# Mutating an antibody Fv against a DUF3303 family protein

The target was a DUF3303 family protein from Chloroflexota.

Target sequence: MKFVLLWSLKAGVDQAKLAEVMRCRGEWKFPEGVRLLAEYWAPQNTPTVIDILEADDATALLVNTVGWIDVMEARIFPVVTWEEGLEKLGRLFA

Starting Fv, numbered sequentially along each chain: VH: EVQLVESGGGLVQPGGSLRLSCAASGFSIFSYHIHWVRQAPGKGLEWVAYIRLRGGNTDYADSVKGRFTISADTSKNTAYLQMNSLRAEDTAVYYCARFGFGEFVFSEEDVSYWGQGTLVTVSS VL: DIQMTQSPSSLSASVGDRVTITCRASQDISSALAWYQQKPGKAPKLLIYSADKLLSGVPSRFSGSGSGTDFTLTISSLQPEDFATYYCQQTKDDKTTFGQGTKVEIK

The predicted pose of the binder on its target:
Amino acid sequence: MKFVLLWSLKAGVDQAKLAEVMRCRGEWKFPEGVRLLAEYWAPQNTPTVIDILEADDATALLVNTVGWIDVMEARIFPVVTWEEGLEKLGRLFA
Amino acid sequence: EVQLVESGGGLVQPGGSLRLSCAASGFSIFSYHIHWVRQAPGKGLEWVAYIRLRGGNTDYADSVKGRFTISADTSKNTAYLQMNSLRAEDTAVYYCARFGFGEFVFSEEDVSYWGQGTLVTVSS
Amino acid sequence: DIQMTQSPSSLSASVGDRVTITCRASQDISSALAWYQQKPGKAPKLLIYSADKLLSGVPSRFSGSGSGTDFTLTISSLQPEDFATYYCQQTKDDKTTFGQGTKVEIK
Repeated sequence: MKFVLLWSLKAGVDQAKLAEVMRCRGEWKFPEGVRLLAEYWAPQNTPTVIDILEADDATALLVNTVGWIDVMEARIFPVVTWEEGLEKLGRLFA
Repeated sequence: EVQLVESGGGLVQPGGSLRLSCAASGFSIFSYHIHWVRQAPGKGLEWVAYIRLRGGNTDYADSVKGRFTISADTSKNTAYLQMNSLRAEDTAVYYCARFGFGEFVFSEEDVSYWGQGTLVTVSS
Repeated sequence: DIQMTQSPSSLSASVGDRVTITCRASQDISSALAWYQQKPGKAPKLLIYSADKLLSGVPSRFSGSGSGTDFTLTISSLQPEDFATYYCQQTKDDKTTFGQGTKVEIK
């Protein structure tokens, strides 16, 4: 199942802490059951980072987000592709 | 100042157990990965294990899998290597280290640091 | 696992000589390669990180080059304090690995 994660830096994260966050992100390995599809960094803080990922279950998502709760806040919601949405909605209209 | 201090080395009989400690200061072990590397007398460097606390990842060299367990306590800023079923070939100086990965070294604060090593001797 | 093959295993050289040590990775590691110097009874000391970046305080006679699978450490003019064992380390994978070492001895 696919999800969008909208990440924002917590209050109090200064430039030095941001540099540490970037290094930690570069070294990060996604937990078992999580696969990154795309990641974008925005020129703002709400969000600062946008992840598109697949996750096997809620536990995999939890492990992924808890790894960053010291520095980031996340908003998470499930998504589908155009093709997946069309397939399901096409059944409805048929 | 970044420092890593190993302790817990000593003489142990084959089949015995030993726990090594790596006390870190000057950085948080949550923000960096701790590795154990060993060097047998007159031999080269052999990577043993790592722990990545952010994300909860561990891995081991094939030569120690199932016998050694790496762990950490963030409240003490300390990593541990539990060594069970020790063999004569495990005799070595054990270093703990924090390594800088090439793509992710943004400043010289991120380069590698090593402890002084602690000797483990496995002998009858 | 990524294997590192270092050569030569030892060499003899005189003060002032140009010394070249090579390291080959079993797969592409981009520039994720470090070089260390180790003297007896001491922990390894970092010389080069990211294949070609000289650590501050390391003499400019040391240089690193390479990318992908083939890497070289060069000492342009060997000094008495450079007689030591040298190791390469791949830093691409968290299961980091080392070359077997190159002992540089006085001729």

All structures here were predicted, and every statement about binding rests on computed assessments of their interfaces rather than on measurement.

## Design 1

Heavy Gly55 was mutated to Asn and heavy Phe104 to Ile. Gly55, in CDR-H2, had grazed target Trp28, while Phe104, in CDR-H3, had rested against target Gly26 and Glu27. The design ranked worse than the starting Fv, which remained the baseline. It could not be placed reliably on the target. A branched isoleucine may cover the helix surface at a glycine less well than a flat ring, although Asn55 could also have been responsible.

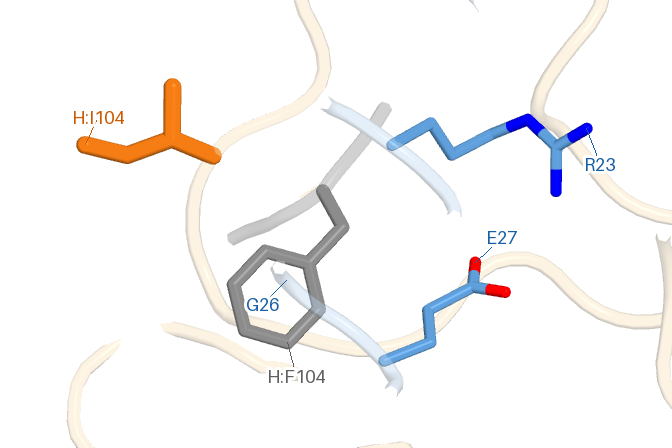
Heavy Phe104 to Ile, laid onto the earlier pose by target Arg23, Gly26 and Glu27, with the old side chain gray, the new one orange and target residues blue. Here and below, any dashes link polar atoms that lie close in one sampled model; a bond that most other predictions lack is treated as absent in the text.

## Design 2

The mutations were heavy Tyr32 to Glu and heavy Arg52 to Asn. In CDR-H1, Tyr32 had lain against target Arg23 and hydrogen-bonded to it. In CDR-H2, Arg52 had hydrogen-bonded to the backbone of target Glu27 and touched Lys29. Predicted binding was reduced, and no dependable pose emerged. Glutamate complements arginine in charge, but may have been a poor substitute for the tyrosine ring.

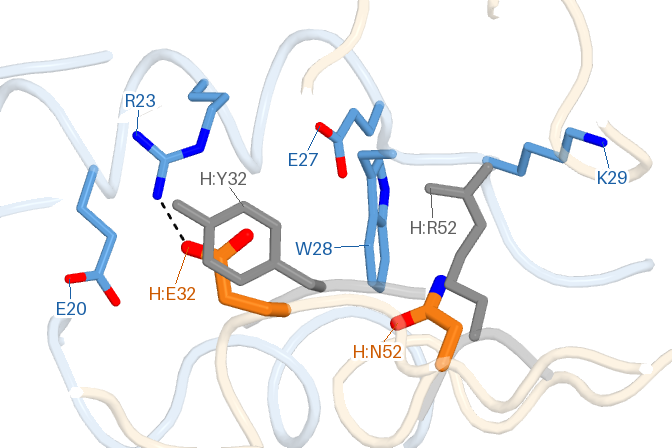
Heavy Tyr32 to Glu and Arg52 to Asn, with target Glu20, Arg23, Glu27, Trp28 and Lys29.

## Design 3

Within CDR-H3, heavy Gly100 was changed to Pro and heavy Phe104 to Tyr. Gly100 had made no consistent contact, whereas Phe104 had covered target Gly26 and Glu27. This was a better predicted binder, and both mutations entered the baseline.

Tyr104 kept the ring's contacts, reached target Arg23 and hydrogen-bonded to the Gly26 backbone. Pro100 stayed off the target, but neighboring heavy Phe101 now leaned on target Glu27. The added hydroxyl may have anchored the ring, and proline may have stiffened the loop; their contributions were not separated.

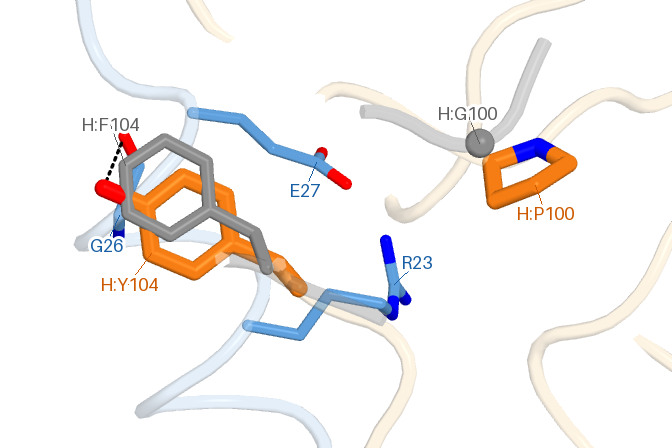
Heavy Phe104 to Tyr and Gly100 to Pro, with target Arg23, Gly26 and Glu27.

## Design 4

This design combined heavy Phe106 to Trp with light Asp94 to Thr. Phe106, in CDR-H3, had sat against target Met22 and Arg23, and Asp94, in CDR-L3, had formed a salt bridge with target Lys29. It ranked far worse than the baseline, with a pose too uncertain to interpret. Neutral threonine cannot keep the salt bridge, which plausibly contributed, while the effect of the larger ring could not be read from this pair.

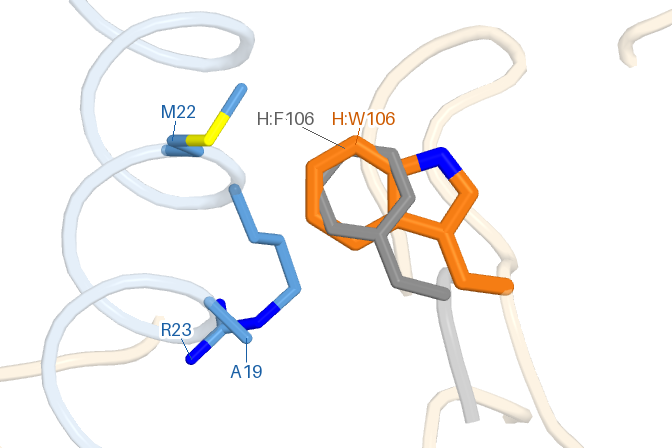
Heavy Phe106 to Trp, with target Ala19, Met22 and Arg23.

## Design 5

Heavy Tyr104 was returned to Phe, and heavy Phe106 was mutated to Leu. Tyr104 had contacted target Arg23, Gly26 and Glu27, with a hydrogen bond to the Gly26 backbone, and Phe106 had met target Met22 and Arg23. The calculation disfavored the pair. Phe104 touched only Gly26, without the hydrogen bond, and Leu106 merely brushed target Ala19, Met22 and Arg23. Thinner coverage of this helix was the likely cost.

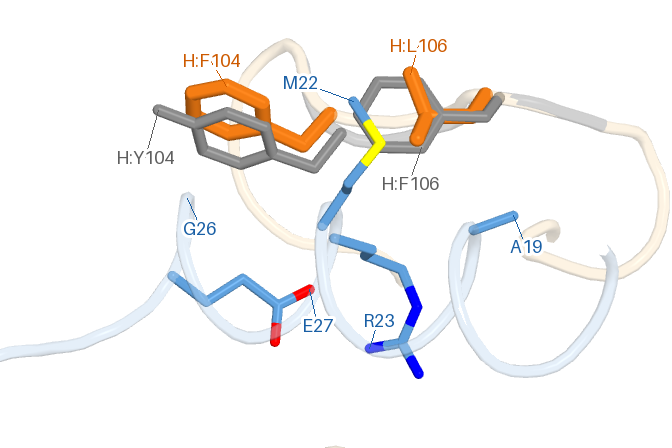
Heavy Tyr104 to Phe and Phe106 to Leu, with target Ala19, Met22, Arg23, Gly26 and Glu27.

## Design 6

Heavy Arg52 to Asp and heavy Arg54 to Glu reversed two charges in CDR-H2. Arg52 had bonded to the backbone of target Glu27, close to the similarly charged Lys29. Arg54 had nestled against target Cys24, Trp28 and Trp68, hydrogen-bonded to the Gly67 backbone and made a salt bridge with Asp70. Predicted binding was greatly reduced, and the Fv found no reliable position. Glu54 cannot reproduce those polar bonds and would probably be repelled by Asp70.

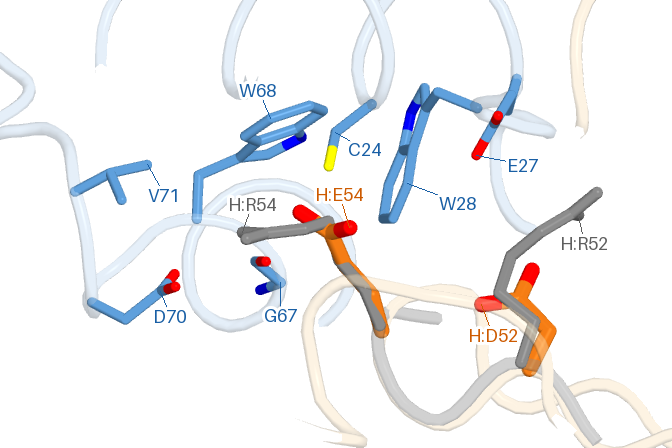
Heavy Arg54 to Glu and Arg52 to Asp, laid onto the earlier pose by target Cys24, Glu27, Trp28, Gly67, Trp68 and Asp70.

## Design 7

Heavy Arg54 was changed to Ser and heavy Asp110 to Trp. Arg54 had reached target Trp28, Trp68 and Asp70, while Asp110, in CDR-H3, had held target Arg23 in a salt bridge. The result was a far poorer predicted binder with no trustworthy pose. Serine is probably too short to fill the arginine's place and tryptophan offers Arg23 no countercharge, so either change could have hurt.

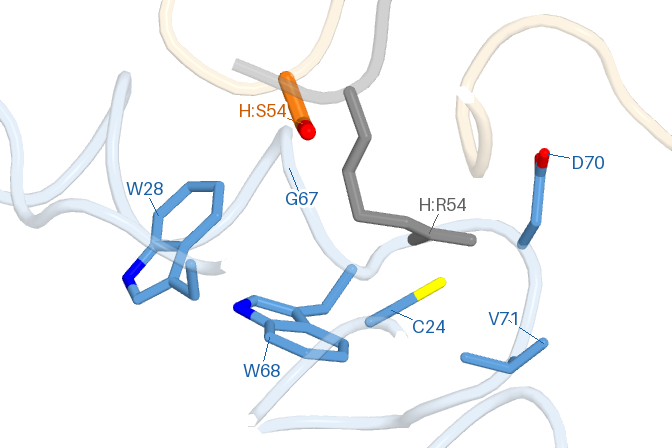
Heavy Arg54 to Ser, with target Cys24, Trp28, Gly67, Trp68, Asp70 and Val71.

## Design 8

The mutations were heavy Tyr104 to Arg and light Asp94 to Leu. The tyrosine had lain across target Arg23, Gly26 and Glu27, and the aspartate had paired with target Lys29. The design ranked worse, and its contacts could not be assigned. Adding positive charge near Arg23 while removing the acidic partner of Lys29 may have spoiled the electrostatic match.

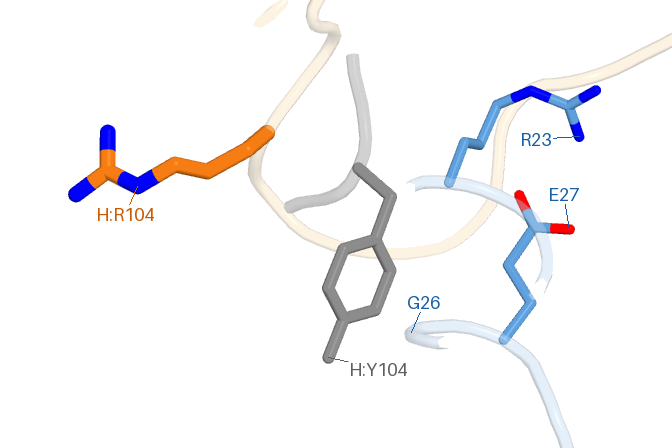
Heavy Tyr104 to Arg, laid onto the earlier pose by target Arg23, Gly26 and Glu27.

## Design 9

Heavy Gly55 to Tyr was paired with heavy Asp110 to Thr. Gly55 had only skimmed target Trp28, whereas Asp110 had been salt-bridged to target Arg23. The calculation strongly disfavored this design and gave no convincing arrangement of the complex. Loss of the charge pair was one likely cause, and replacing a flexible glycine with a bulky residue may also have disturbed CDR-H2.

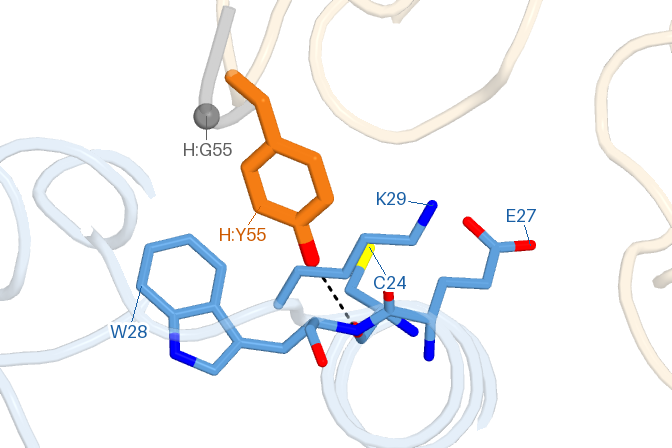
Heavy Gly55 to Tyr, with target Cys24, Glu27, Trp28 and Lys29.

## Design 10

Heavy Arg52 was mutated to Val and heavy Arg54 to Ala. The former had bonded to the backbone of target Glu27, and the latter had linked target Gly67 and Asp70 while lying against Cys24, Trp28 and Trp68. The design ranked far worse and could not be positioned with confidence. As with glutamate and serine at 54, the loss suggested that this site needs arginine's reach and positive charge, though a second mutation was present each time.

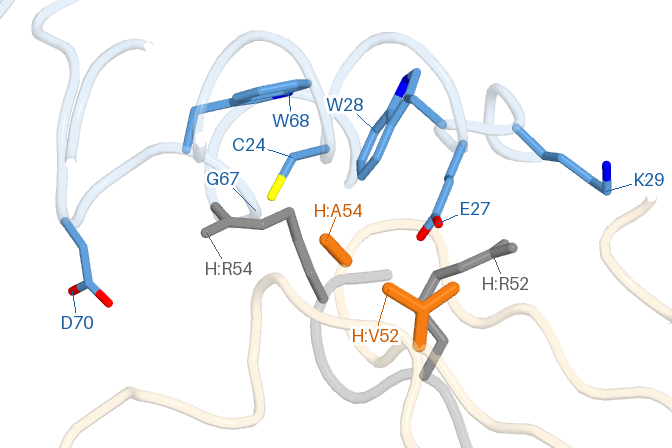
Heavy Arg54 to Ala and Arg52 to Val, with target Cys24, Glu27, Trp28, Lys29, Gly67, Trp68 and Asp70.

## Design 11

This design carried heavy Phe30 to Asn and heavy Arg52 to Lys. Phe30, in CDR-H1, had rested on target Asp70, and Arg52 had bonded to the target Glu27 backbone near Lys29. Predicted binding was reduced. Asn30 kept contact with Asp70 and added a hydrogen bond, and Lys52 preserved the bond to Glu27, but heavy Ser31 lost its backbone hydrogen bond to target Arg23. A shift in CDR-H1 may have outweighed the new polar contact.

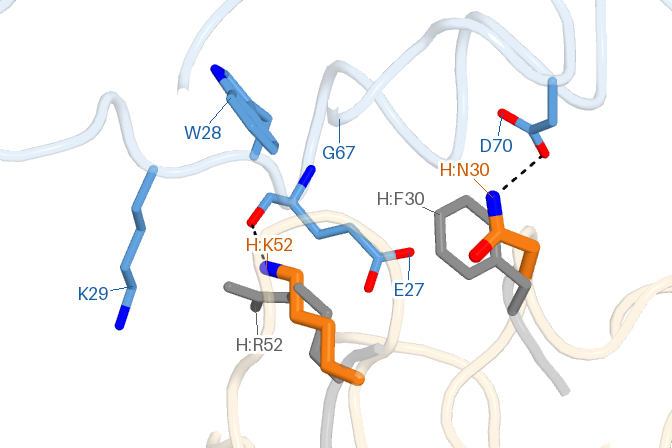
Heavy Arg52 to Lys and Phe30 to Asn, with target Glu27, Trp28, Lys29, Gly67 and Asp70.

## Design 12

Heavy Arg52 was changed to Phe and heavy Phe106 to Trp. Arg52 had bonded to the target Glu27 backbone beside the like charge of Lys29, and Phe106 had covered target Met22 and Arg23. This was a far better predicted binder and became the baseline.

Phe52 only grazed Glu27, and Trp106 lay against Met22. Heavy Arg54 gained a salt bridge with target Glu20 but left Trp28, while heavy Phe30 and Tyr104 lost their packing against target Asp70 and Gly26, respectively. Relief of repulsion near Lys29, the broader ring and the new salt bridge may all have helped. Trp106 had also appeared in design 4, so the accompanying mutation evidently mattered.

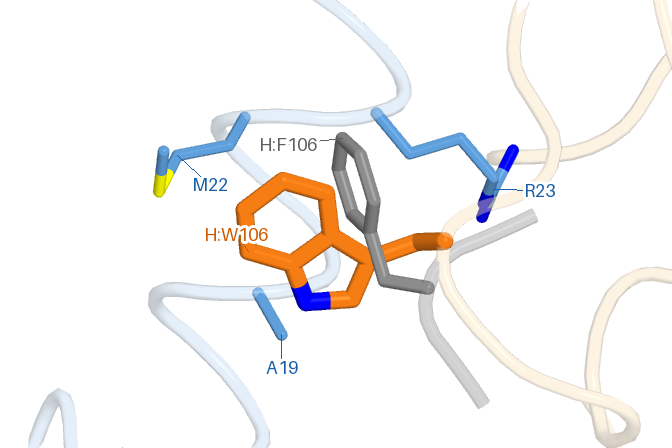
Heavy Phe106 to Trp, with target Ala19, Met22 and Arg23.

## Design 13

Heavy Phe101 to Tyr and heavy Glu103 to Asp both lay in CDR-H3. Phe101 had touched target Glu27 and Lys29, while Glu103 had no lasting contact. Predicted binding was essentially unchanged, and the baseline was kept. Tyr101 met the same residues and Asp103 stayed off the target, suggesting that the extra hydroxyl and the shorter acid mattered little.

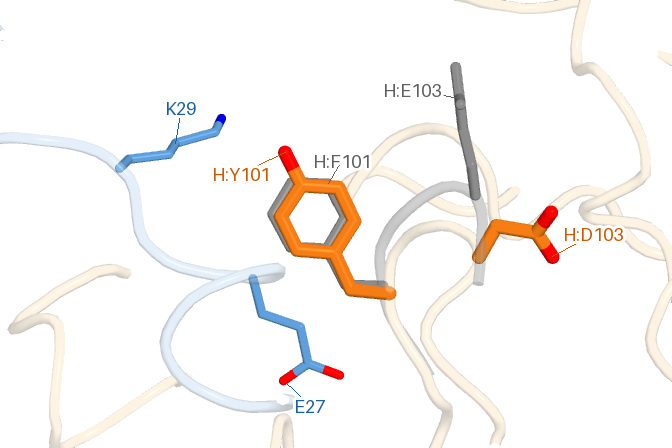
Heavy Phe101 to Tyr and Glu103 to Asp, with target Glu27 and Lys29.

## Design 14

Heavy Phe101 to Tyr was combined with light Asp94 to Thr. The ring had rested on target Glu27 and Lys29, and the aspartate had formed a salt bridge with that lysine. The design ranked worse. Tyr101 kept its contacts, while Thr94 offered Lys29 a hydrogen bond in place of the salt bridge. Since Tyr101 had been tolerated in design 13, the missing charge was the likelier cause.

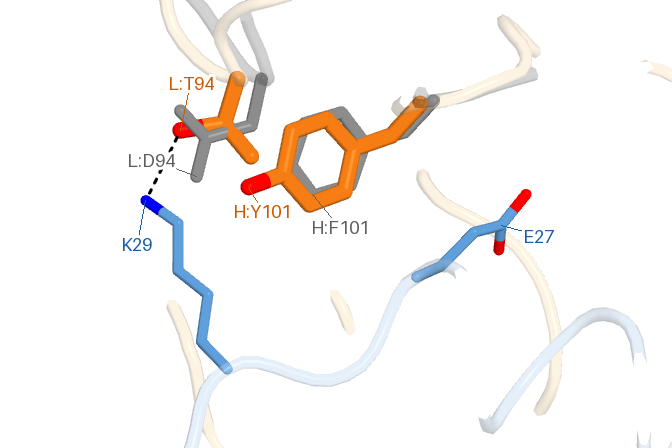
Heavy Phe101 to Tyr and light Asp94 to Thr, with target Glu27 and Lys29.

## Design 15

Here heavy Phe101 to Tyr came with heavy Ser107 to Asn. Phe101 had lain against target Glu27 and Lys29, and Ser107, also in CDR-H3, had no regular partner on the target. The design ranked about level with the baseline and was not adopted. Tyr101 packed against Glu27 alone, and Asn107 formed no stable contact. Either ring seemed adequate at 101.

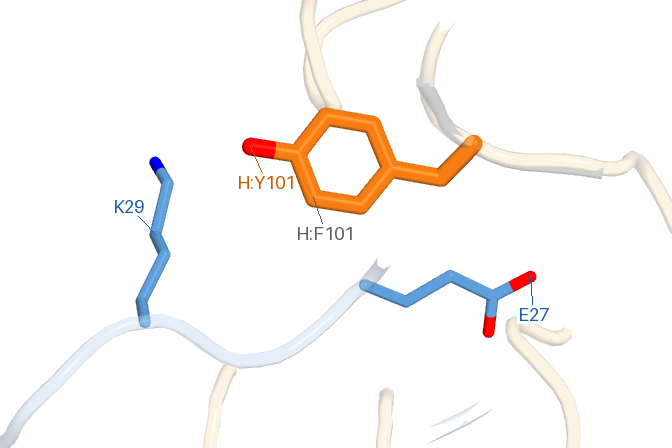
Heavy Phe101 to Tyr, with target Glu27 and Lys29.

## Design 16

Heavy Gly55 was mutated to Met and heavy Asp110 to His. Gly55 had brushed target Trp28, and Asp110 had sat against target Arg23 in a salt bridge. This was a poorer predicted binder. Met55 spread across target Trp28, Lys29, Phe30 and Pro31, and heavy Arg54 regained Trp28. However, His110 touched Arg23 without a salt bridge, and heavy Tyr32 lost its hydrogen bond to that residue. The added packing apparently did not make up for the polar bonds lost at Arg23.

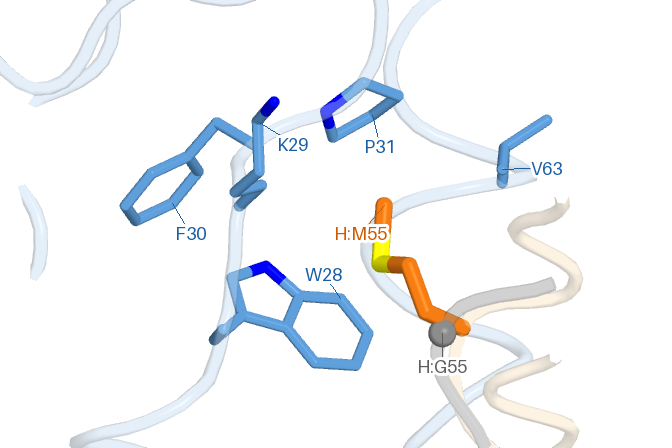
Heavy Gly55 to Met, with target Trp28, Lys29, Phe30, Pro31 and Val63.

## Design 17

The mutations were heavy Ser28 to Asp in CDR-H1 and light Ala32 to Val in CDR-L1. Neither residue had touched the target consistently. The calculation favored the design, and both mutations were kept. The new side chains also lacked stable target contacts. Elsewhere, heavy Tyr104 regained its packing against target Gly26, and heavy Asp110 stopped packing against target Arg23 while keeping the salt bridge. These contacts did not clearly explain the gain.

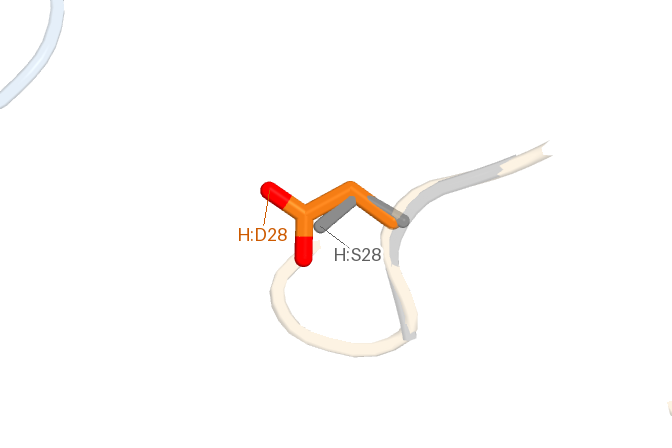
Heavy Ser28 to Asp, with no target residue near enough to be drawn.

## The resulting Fv

Design 17 was the best overall and ranked far better than the start, with a moderately confident predicted interface. It carried heavy Ser28 to Asp, Arg52 to Phe, Gly100 to Pro, Phe104 to Tyr and Phe106 to Trp, together with light Ala32 to Val.

Final sequence: VH: EVQLVESGGGLVQPGGSLRLSCAASGFDIFSYHIHWVRQAPGKGLEWVAYIFLRGGNTDYADSVKGRFTISADTSKNTAYLQMNSLRAEDTAVYYCARFPFGEYVWSEEDVSYWGQGTLVTVSS VL: DIQMTQSPSSLSASVGDRVTITCRASQDISSVLAWYQQKPGKAPKLLIYSADKLLSGVPSRFSGSGSGTDFTLTISSLQPEDFATYYCQQTKDDKTTFGQGTKVEIK

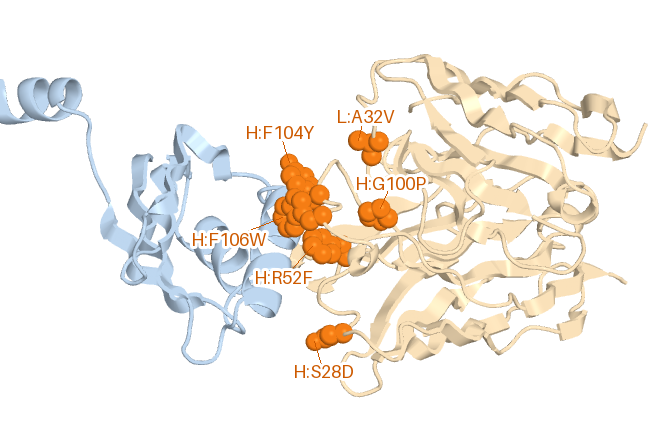
The whole final complex, with the target pale blue, the Fv pale orange and side chains that differ from the start as orange spheres.

## What this target wants from a binder

The predictions favored complementary charges: heavy Arg54 reaching target Glu20 and Asp70, heavy Asp110 facing target Arg23, and light Asp94 facing target Lys29. In CDR-H1, heavy Ser31 and His33 added hydrogen bonds to target Glu20 and Glu27, and heavy Tyr32 lay against Arg23.

They also favored aromatic CDR-H3 residues over the target surface from Ala19 to Lys29: Phe or Tyr at heavy 101, Tyr at 104 and Trp at 106. Tyr104 was favored together with heavy Pro100, and Trp106 together with heavy Phe52, so the evidence supported them as pairs.

The changes to avoid, according to the predictions, were replacing any of the three salt-bridging residues or putting nonaromatic side chains at heavy 104 or 106. Every such design ranked worse, as did each with a larger residue at heavy 55, although all carried a second mutation.